Scientist: How can a binder cover a helical surface where oily side chains sit among polar groups that need hydrogen-bond partners? Our target is an Asteraceae protein with a bifunctional inhibitor/plant lipid transfer protein/seed storage helical domain.

Target: MAKHMIWFALSLMISVSTVLLSKQGVNAQTNCQDVITKLITCESFIFGYSDEPSPQCCSSAQDLVRAANASRDVLRVTCRCLKTAVQSFPVDFSNAARITSLCHLNLSIPIDPSVNCDSL

Starting 92-residue minibinder: STQEIVKESMEALRNVKEVKDPRARARVYVRAFWLFALVAAIPESFPEEEKREILNLILKVFREDREKVIKEVGISEEKLDEIMKIAEELLQ

Co-folded model of the target and the binder:
């Protein structure tokens, strides 16, 4: 009885750990969703409809930088997501680079279709 | 949320022919590029039926309103064709 319950509990903990590892992979994909949906708040600035990033755009950019500063894996995922987003748009990279200075970001994530995200 | 952004973008694109102002219409077309970016970056995060619905709507708009998309968004014909080719491949 006790050994059977311990074995069952250990099996559950192993299964929960596997789910948590899968959640980390899902969080990486969810982080890419977060990156792209946060970039949407910067649409007016990126496409030149406005001369400066909105407070919402800067807040979103600061959130991305904060997450990327906390984890090298998040930095690399964010880099790859931005690279894909850049390749999907007629986006002017000079405007995107200005977000770093205009929003007072303490980290510049390269926004360049040729960047090697794995070297970060 | 991402799901609400997708839903709102899809609805805006479905109703794009009701948008008369070219600047407002261009912003609706830009939503197609955001949807494409989401599907292209994380295709496995979308149920297959939703992914196909998104891609089919994007392609429908780009085919039907091709000249307006090129002119009003300012995208080159070559870039638009590249995006449409990728979208068609993702449907396979």
């Amino acid at each position: 009885m006790a050994k059977h319950m311990i074995w069952f509990a250990l099996s559950l903990m192993i299964s929960v750990s596997t789910v948590l590892l899968s959640k980390q992979g899902v969080n990486a994909q969810t982080n890419c969703q977060d990156v792209i949906t946060k970039l949407i708040t910067c649409e007016s600035f990126i496409f030149g409809y406005s001369d400066e990033p909105s407070p919402q755009c800067c807040s979103s950019a600061q959130d991305l930088v904060r997450a990327a500063n906390a984890s090298r894996d998040v930095l690399r995922v964010t880099c790859r997501c931005l690279k894909t987003a850049v390749q999907s748009f007629p986006v002017d990279f000079s405007n995107a680079a200005r977000i770093t200075s205009l929003c007072h970001l303490n980290l510049s994530i390269p926004i360049d279709p040729s960047v090697n995200c794995d070297s970060l | 949320s991402t799901q609400e952004i997708v839903k709102e973008s899809m609805e805006a694109l479905r109703n794009v022919k009701e948008v008369k102002d070219p600047r407002a219409r261009a912003r609706v077309y830009v939503r197609a590029f955001w949807l494409f970016a989401l599907v292209a970056a994380i295709p496995e995060s979308f149920p297959e039926e939703e992914k196909r619905e998104i891609l089919n709507l994007i392609l429908k708009v780009f085919r039907e309103d091709r000249e307006k998309v090129i002119k009003e968004v300012g995208i080159s014909e070559e870039k638009l064709d590249e995006i449409m080719k990728i979208a068609e491949e993702l449907l396979q």

Colleague: All structures and binding changes here are computed, not measured. Initially, binder helix 2 lies across target I36, L39, I40, F47 and F89, with polar E43 and S88 alongside.

Scientist: Would you expect the binder mutation W34N to destabilise the complex?

Colleague: Yes, the complex is likely much less stable. On helix 2, W34 rests against target I36, L39, I40 and F89 and hydrogen-bonds to E43. Asparagine yields no reliable pose, suggesting the large ring anchors this design.

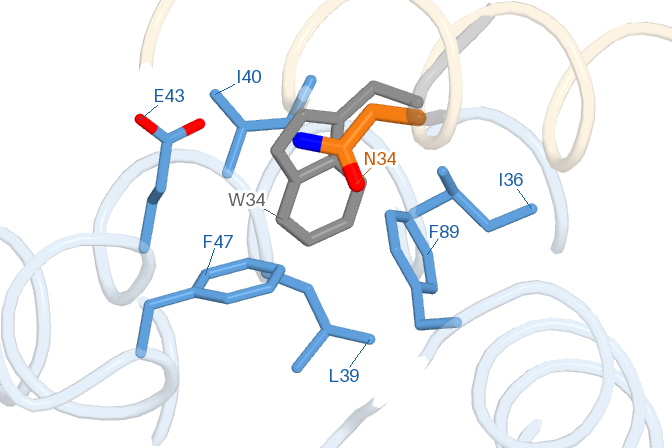
W34N near target I36, I40, E43 and F89, with the old side chain gray, the new orange and target residues blue. Only one of the repeated predictions is pictured each time, with dashes for its possible hydrogen bonds; only those that persist from model to model count as bonds in the text.

Scientist: Does R27M+W34M improve or worsen binding?

Colleague: It sharply worsens predicted binding. R27, also on helix 2, originally meets target Y49, but this variant cannot be placed confidently. Flexible methionine may replace the ring poorly, though neither mutation is isolated.

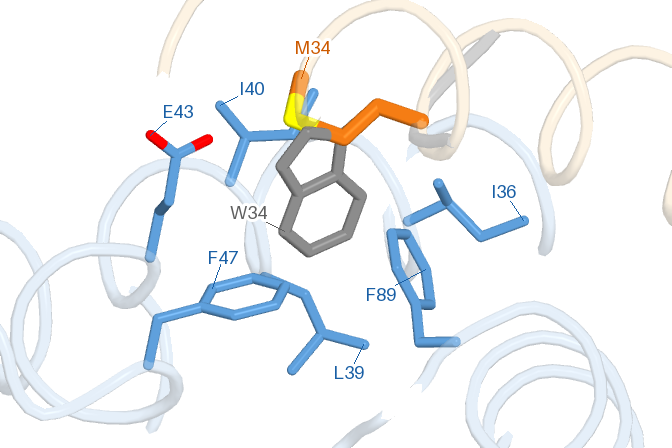
W34M near target I36, I40, E43 and F89.

Scientist: True or false: R27L weakens binding.

Colleague: False; predicted binding barely shifts. Leucine keeps arginine's contact with target Y49, so the charge seems dispensable.

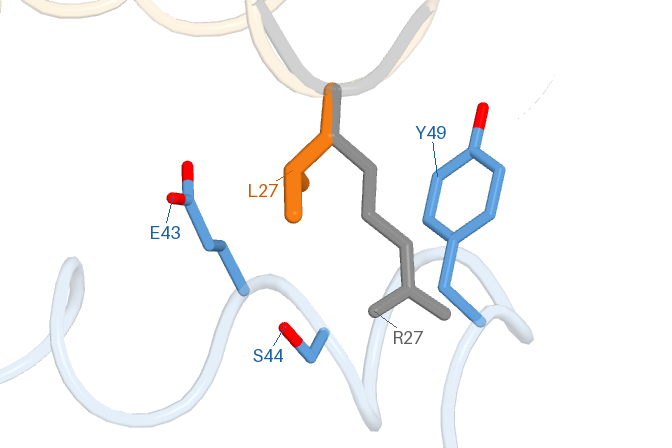
R27L with target E43, S44 and Y49.

Scientist: Tell me whether A40N binds better or worse than the starting design.

Colleague: Better, by prediction, making it the current lead. Alanine has no steady contact, whereas asparagine reaches from helix 2 to target T84 and hydrogen-bonds to S88. Its amide plausibly suits these hydroxyl-bearing neighbours.

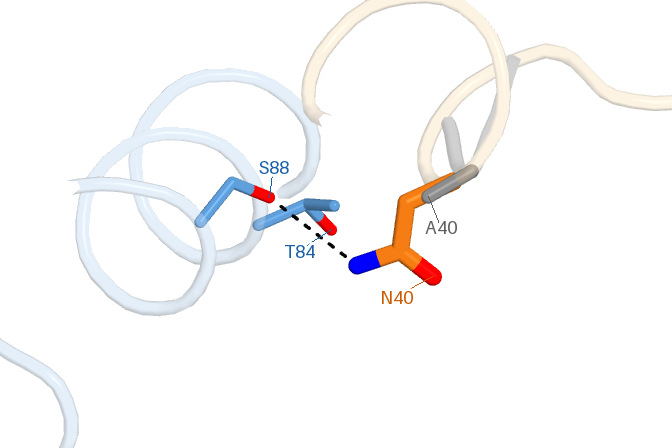
A40N beside target T84 and S88.

Scientist: Does W34T+N40Q favour binding or disfavour it?

Colleague: It strongly disfavours modelled binding. No dependable pose remains to replace W34's packing and N40's bond to target S88. Losing the ring fits the earlier results, but the longer amide could contribute.

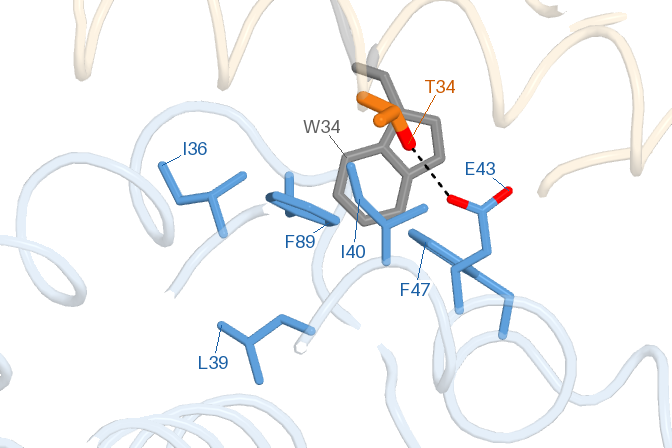
W34T near target I36, I40, E43 and F89.

Scientist: Would you expect I5W+N40E to destabilise the complex?

Colleague: Yes, it likely does. On helix 1, I5 touches target T37 and I40, while tryptophan keeps only I40. Glutamate retains the bond to target S88 but loses T84. Either loss could matter.

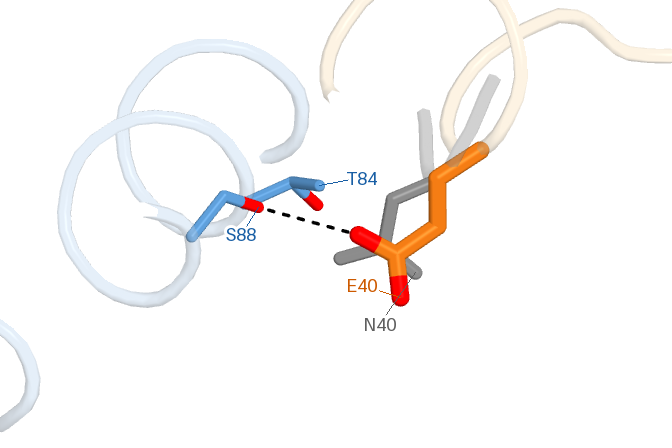
N40E beside target T84 and S88.

Scientist: Can you tell me whether A26K+I42S improves or worsens binding?

Colleague: It greatly improves predicted binding, and both mutations join A40N in the current lead. On helix 2, lysine lies against target Y49, which alanine only grazes. In a binder loop, serine gives up most of isoleucine's contact with target C32 and Q33. Meanwhile binder L38 and S45 reach Q33, binder T2 loses its bond there, and binder R31 forms a salt bridge with target E43. The interface may settle differently, but neither mutation earns sole credit.

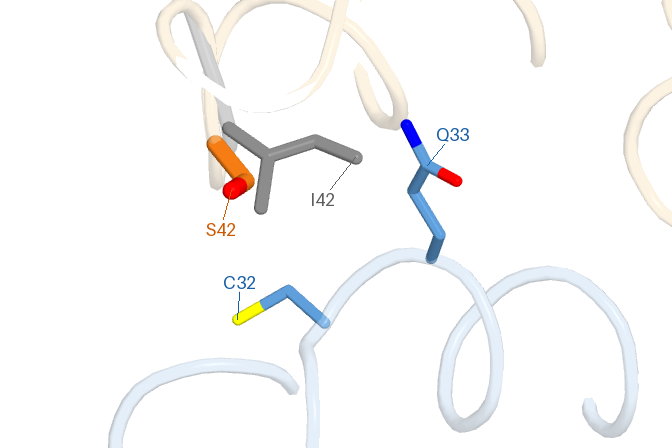
I42S beside target C32 and Q33.

Scientist: True or false: K26S+I83Q makes a weaker binder.

Colleague: True, as modelled. Serine swaps lysine's packing against target Y49 for a hydrogen bond. On helix 4, I83 only brushes target S88, whereas glutamine presses against it and bonds to the Q87 backbone. The new bonds may not repay the lost packing and the cost of shedding water.

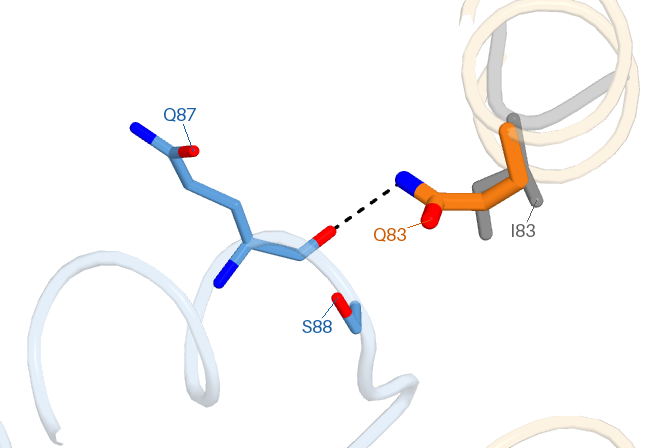
I83Q beside target Q87 and S88.

Scientist: Does W34N now leave binding better or worse than the current lead?

Colleague: Neither; predicted binding looks about equal. Asparagine keeps only target I40 and the E43 hydrogen bond from tryptophan's broad footprint. The mutations gathered since the start may hold the pose without the ring. The lead keeps W34.

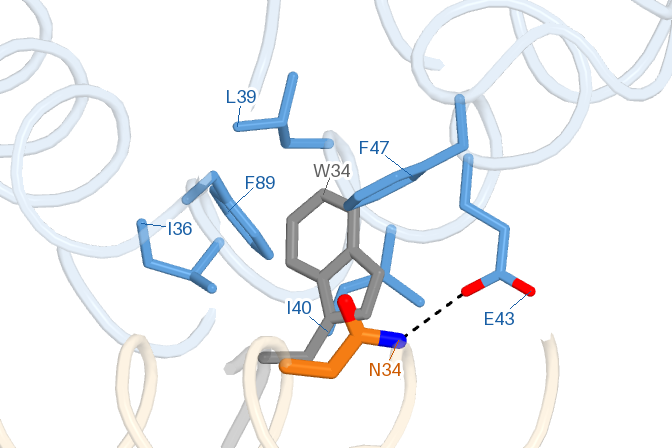
W34N with target L39, I40, E43 and F47.

Scientist: Does F46Q favour binding or disfavour it?

Colleague: Neither, the prediction suggests. This loop phenylalanine leans on target Q33 and glutamine scarcely reaches it, so that contact seems to matter little.

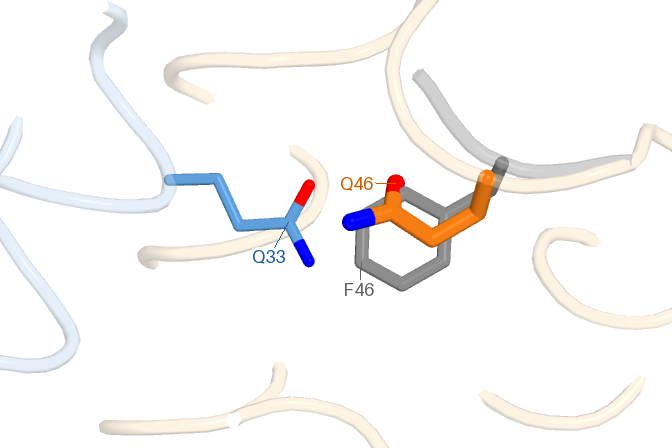
F46Q beside target Q33.

Scientist: Would you expect W34F to destabilise the complex?

Colleague: No, stability likely stays the same. Phenylalanine loses target I36 and the E43 hydrogen bond but still covers L39, I40, F47 and F89, which apparently suffices.

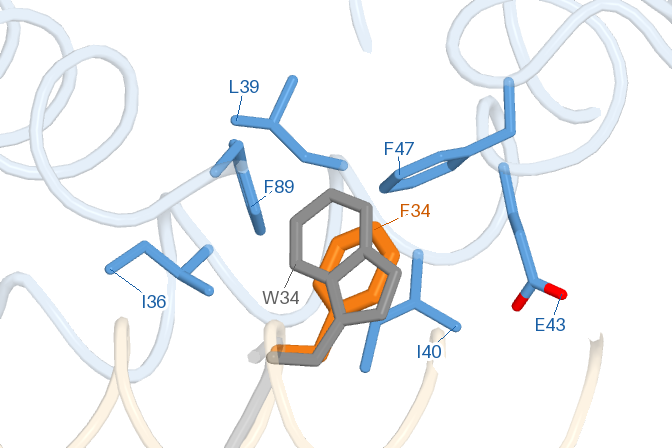
W34F with target L39, I40, F47 and F89.

Scientist: Does K79Y improve or worsen binding?

Colleague: It worsens predicted binding. From helix 4, lysine bonds to the backbone of target Q87. Tyrosine bonds to the F89 backbone instead and touches F89 and P90. These contacts do not explain the decline.

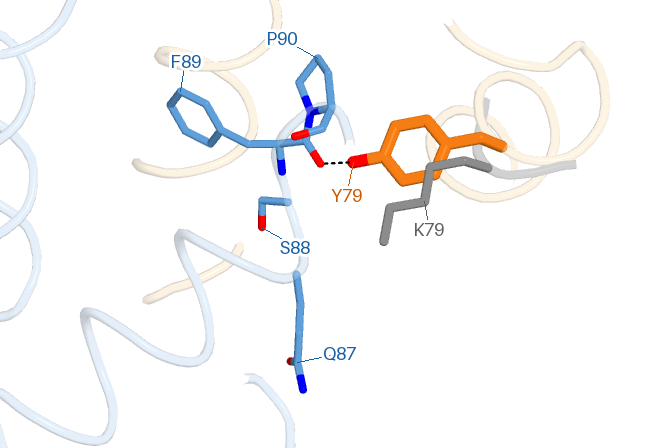
K79Y near target Q87, S88, F89 and P90.

Scientist: True or false: L38V weakens binding.

Colleague: True, it is predicted to be weaker. Both side chains meet target Q33 and I36, and binder helix 1 even gains contacts, so the cause is unclear. Shorter valine may fit less snugly from helix 2.

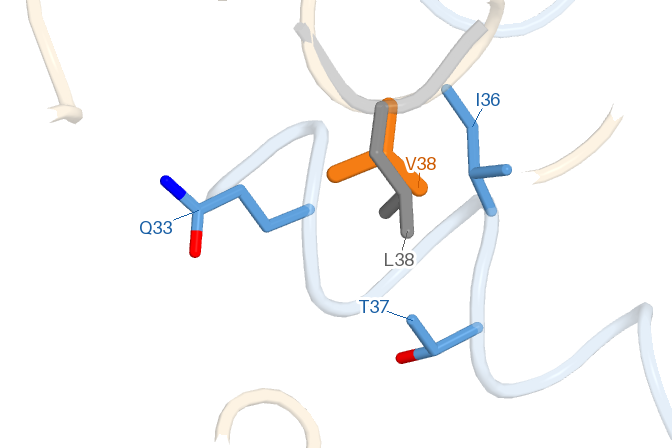
L38V near target Q33, I36 and T37.

Scientist: Tell me whether F36R+A37I binds better or worse than the current lead.

Colleague: Worse, as computed. On helix 2, arginine replaces phenylalanine's packing against target S88 with a hydrogen bond, while isoleucine adds target A85 and S88 to alanine's I36 and F89. However, binder N40, A41 and S45 lose contacts, perhaps because the added bulk displaces them.

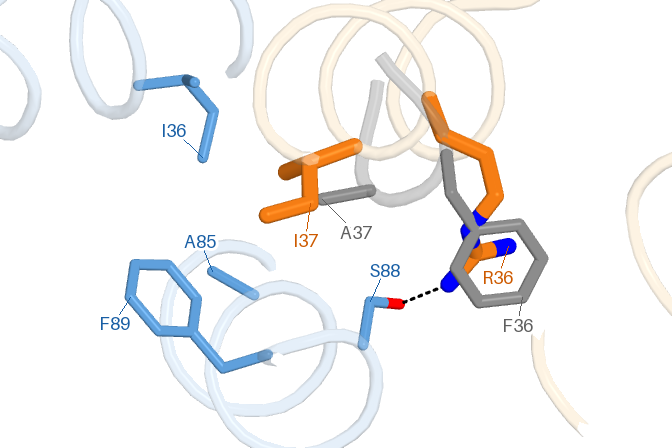
F36R+A37I near target I36, A85, S88 and F89.

Scientist: Does F36H favour binding or disfavour it?

Colleague: It favours predicted binding and joins the current lead. Histidine stays against target S88 and adds a hydrogen bond, so a polar ring seems to suit that serine. The backbone of binder A37 also bonds to S88, binder N40 switches from S88 to target Q87, and binder K79 loses its Q87 bond.

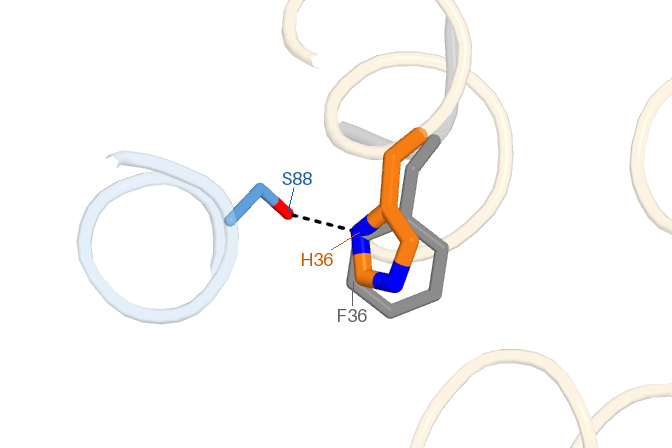
F36H beside target S88.

Scientist: Would you expect L38I to destabilise the complex?

Colleague: No, stability is likely unchanged, and the lead keeps leucine. Isoleucine preserves the contacts with target Q33 and I36. It branches like valine yet matches leucine's size, hinting that size matters more here.

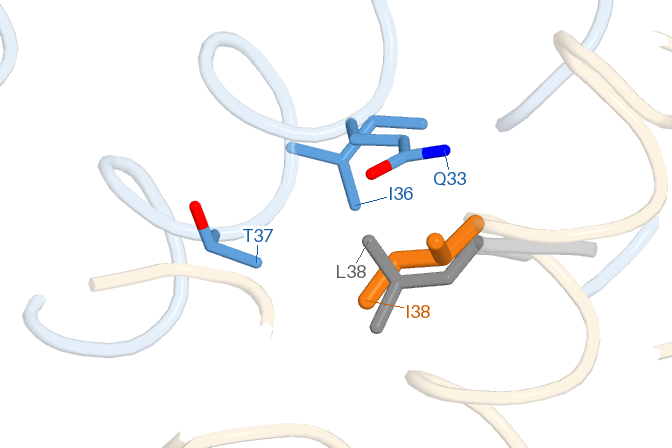
L38I near target Q33, I36 and T37.

Scientist: With H36 in place, does W34N improve or worsen binding?

Colleague: Neither; the prediction looks neutral. Tryptophan's footprint now includes target I46, while asparagine again keeps just I40 and the E43 bond. Binder L38 and A41 newly reach target I40 and I36 respectively, possibly compensating.

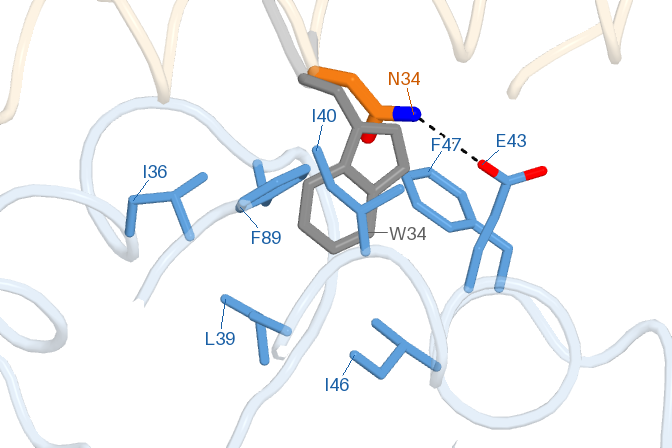
W34N with target I40, E43, I46 and F47.

Scientist: Which design comes out best overall?

Colleague: The one carrying A26K+F36H+A40N+I42S, which has a confidently modelled interface and far better predicted binding than the start.

Final design: STQEIVKESMEALRNVKEVKDPRARKRVYVRAFWLHALVNASPESFPEEEKREILNLILKVFREDREKVIKEVGISEEKLDEIMKIAEELLQ

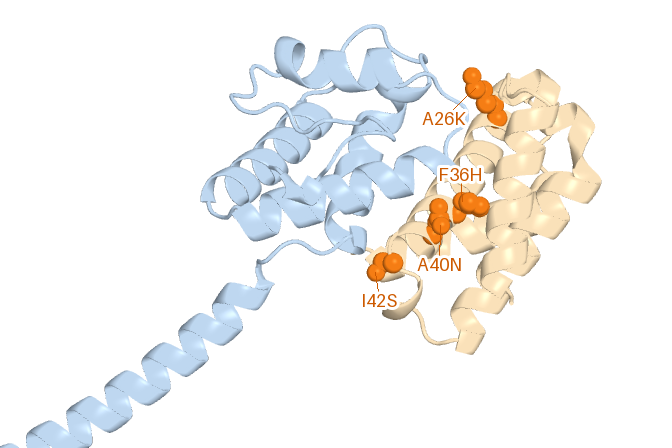
The final complex, with the target pale blue, the binder pale orange and the side chains of A26K+F36H+A40N+I42S as orange spheres.

Scientist: What does this target want from a binder?

Colleague: The predictions favour a helix whose V30, F33, W34, A37 and L38 cover the target's hydrophobic patch. Tryptophan at binder position 34 appears crucial early, although later leads tolerate phenylalanine or asparagine. Position 38 seems to need leucine-sized bulk.

Beside target Q87 and S88, they favour a polar ring at binder position 36 and a short amide at 40. Lysine at 26, against target Y49, and a small serine at 42 are favoured as a pair.

They argue against removing W34 before the other contacts are established, and against L38V, K79Y, I5W+N40E, K26S+I83Q and F36R+A37I. Several of those add contacts, so touching more of this target does not by itself improve predicted binding.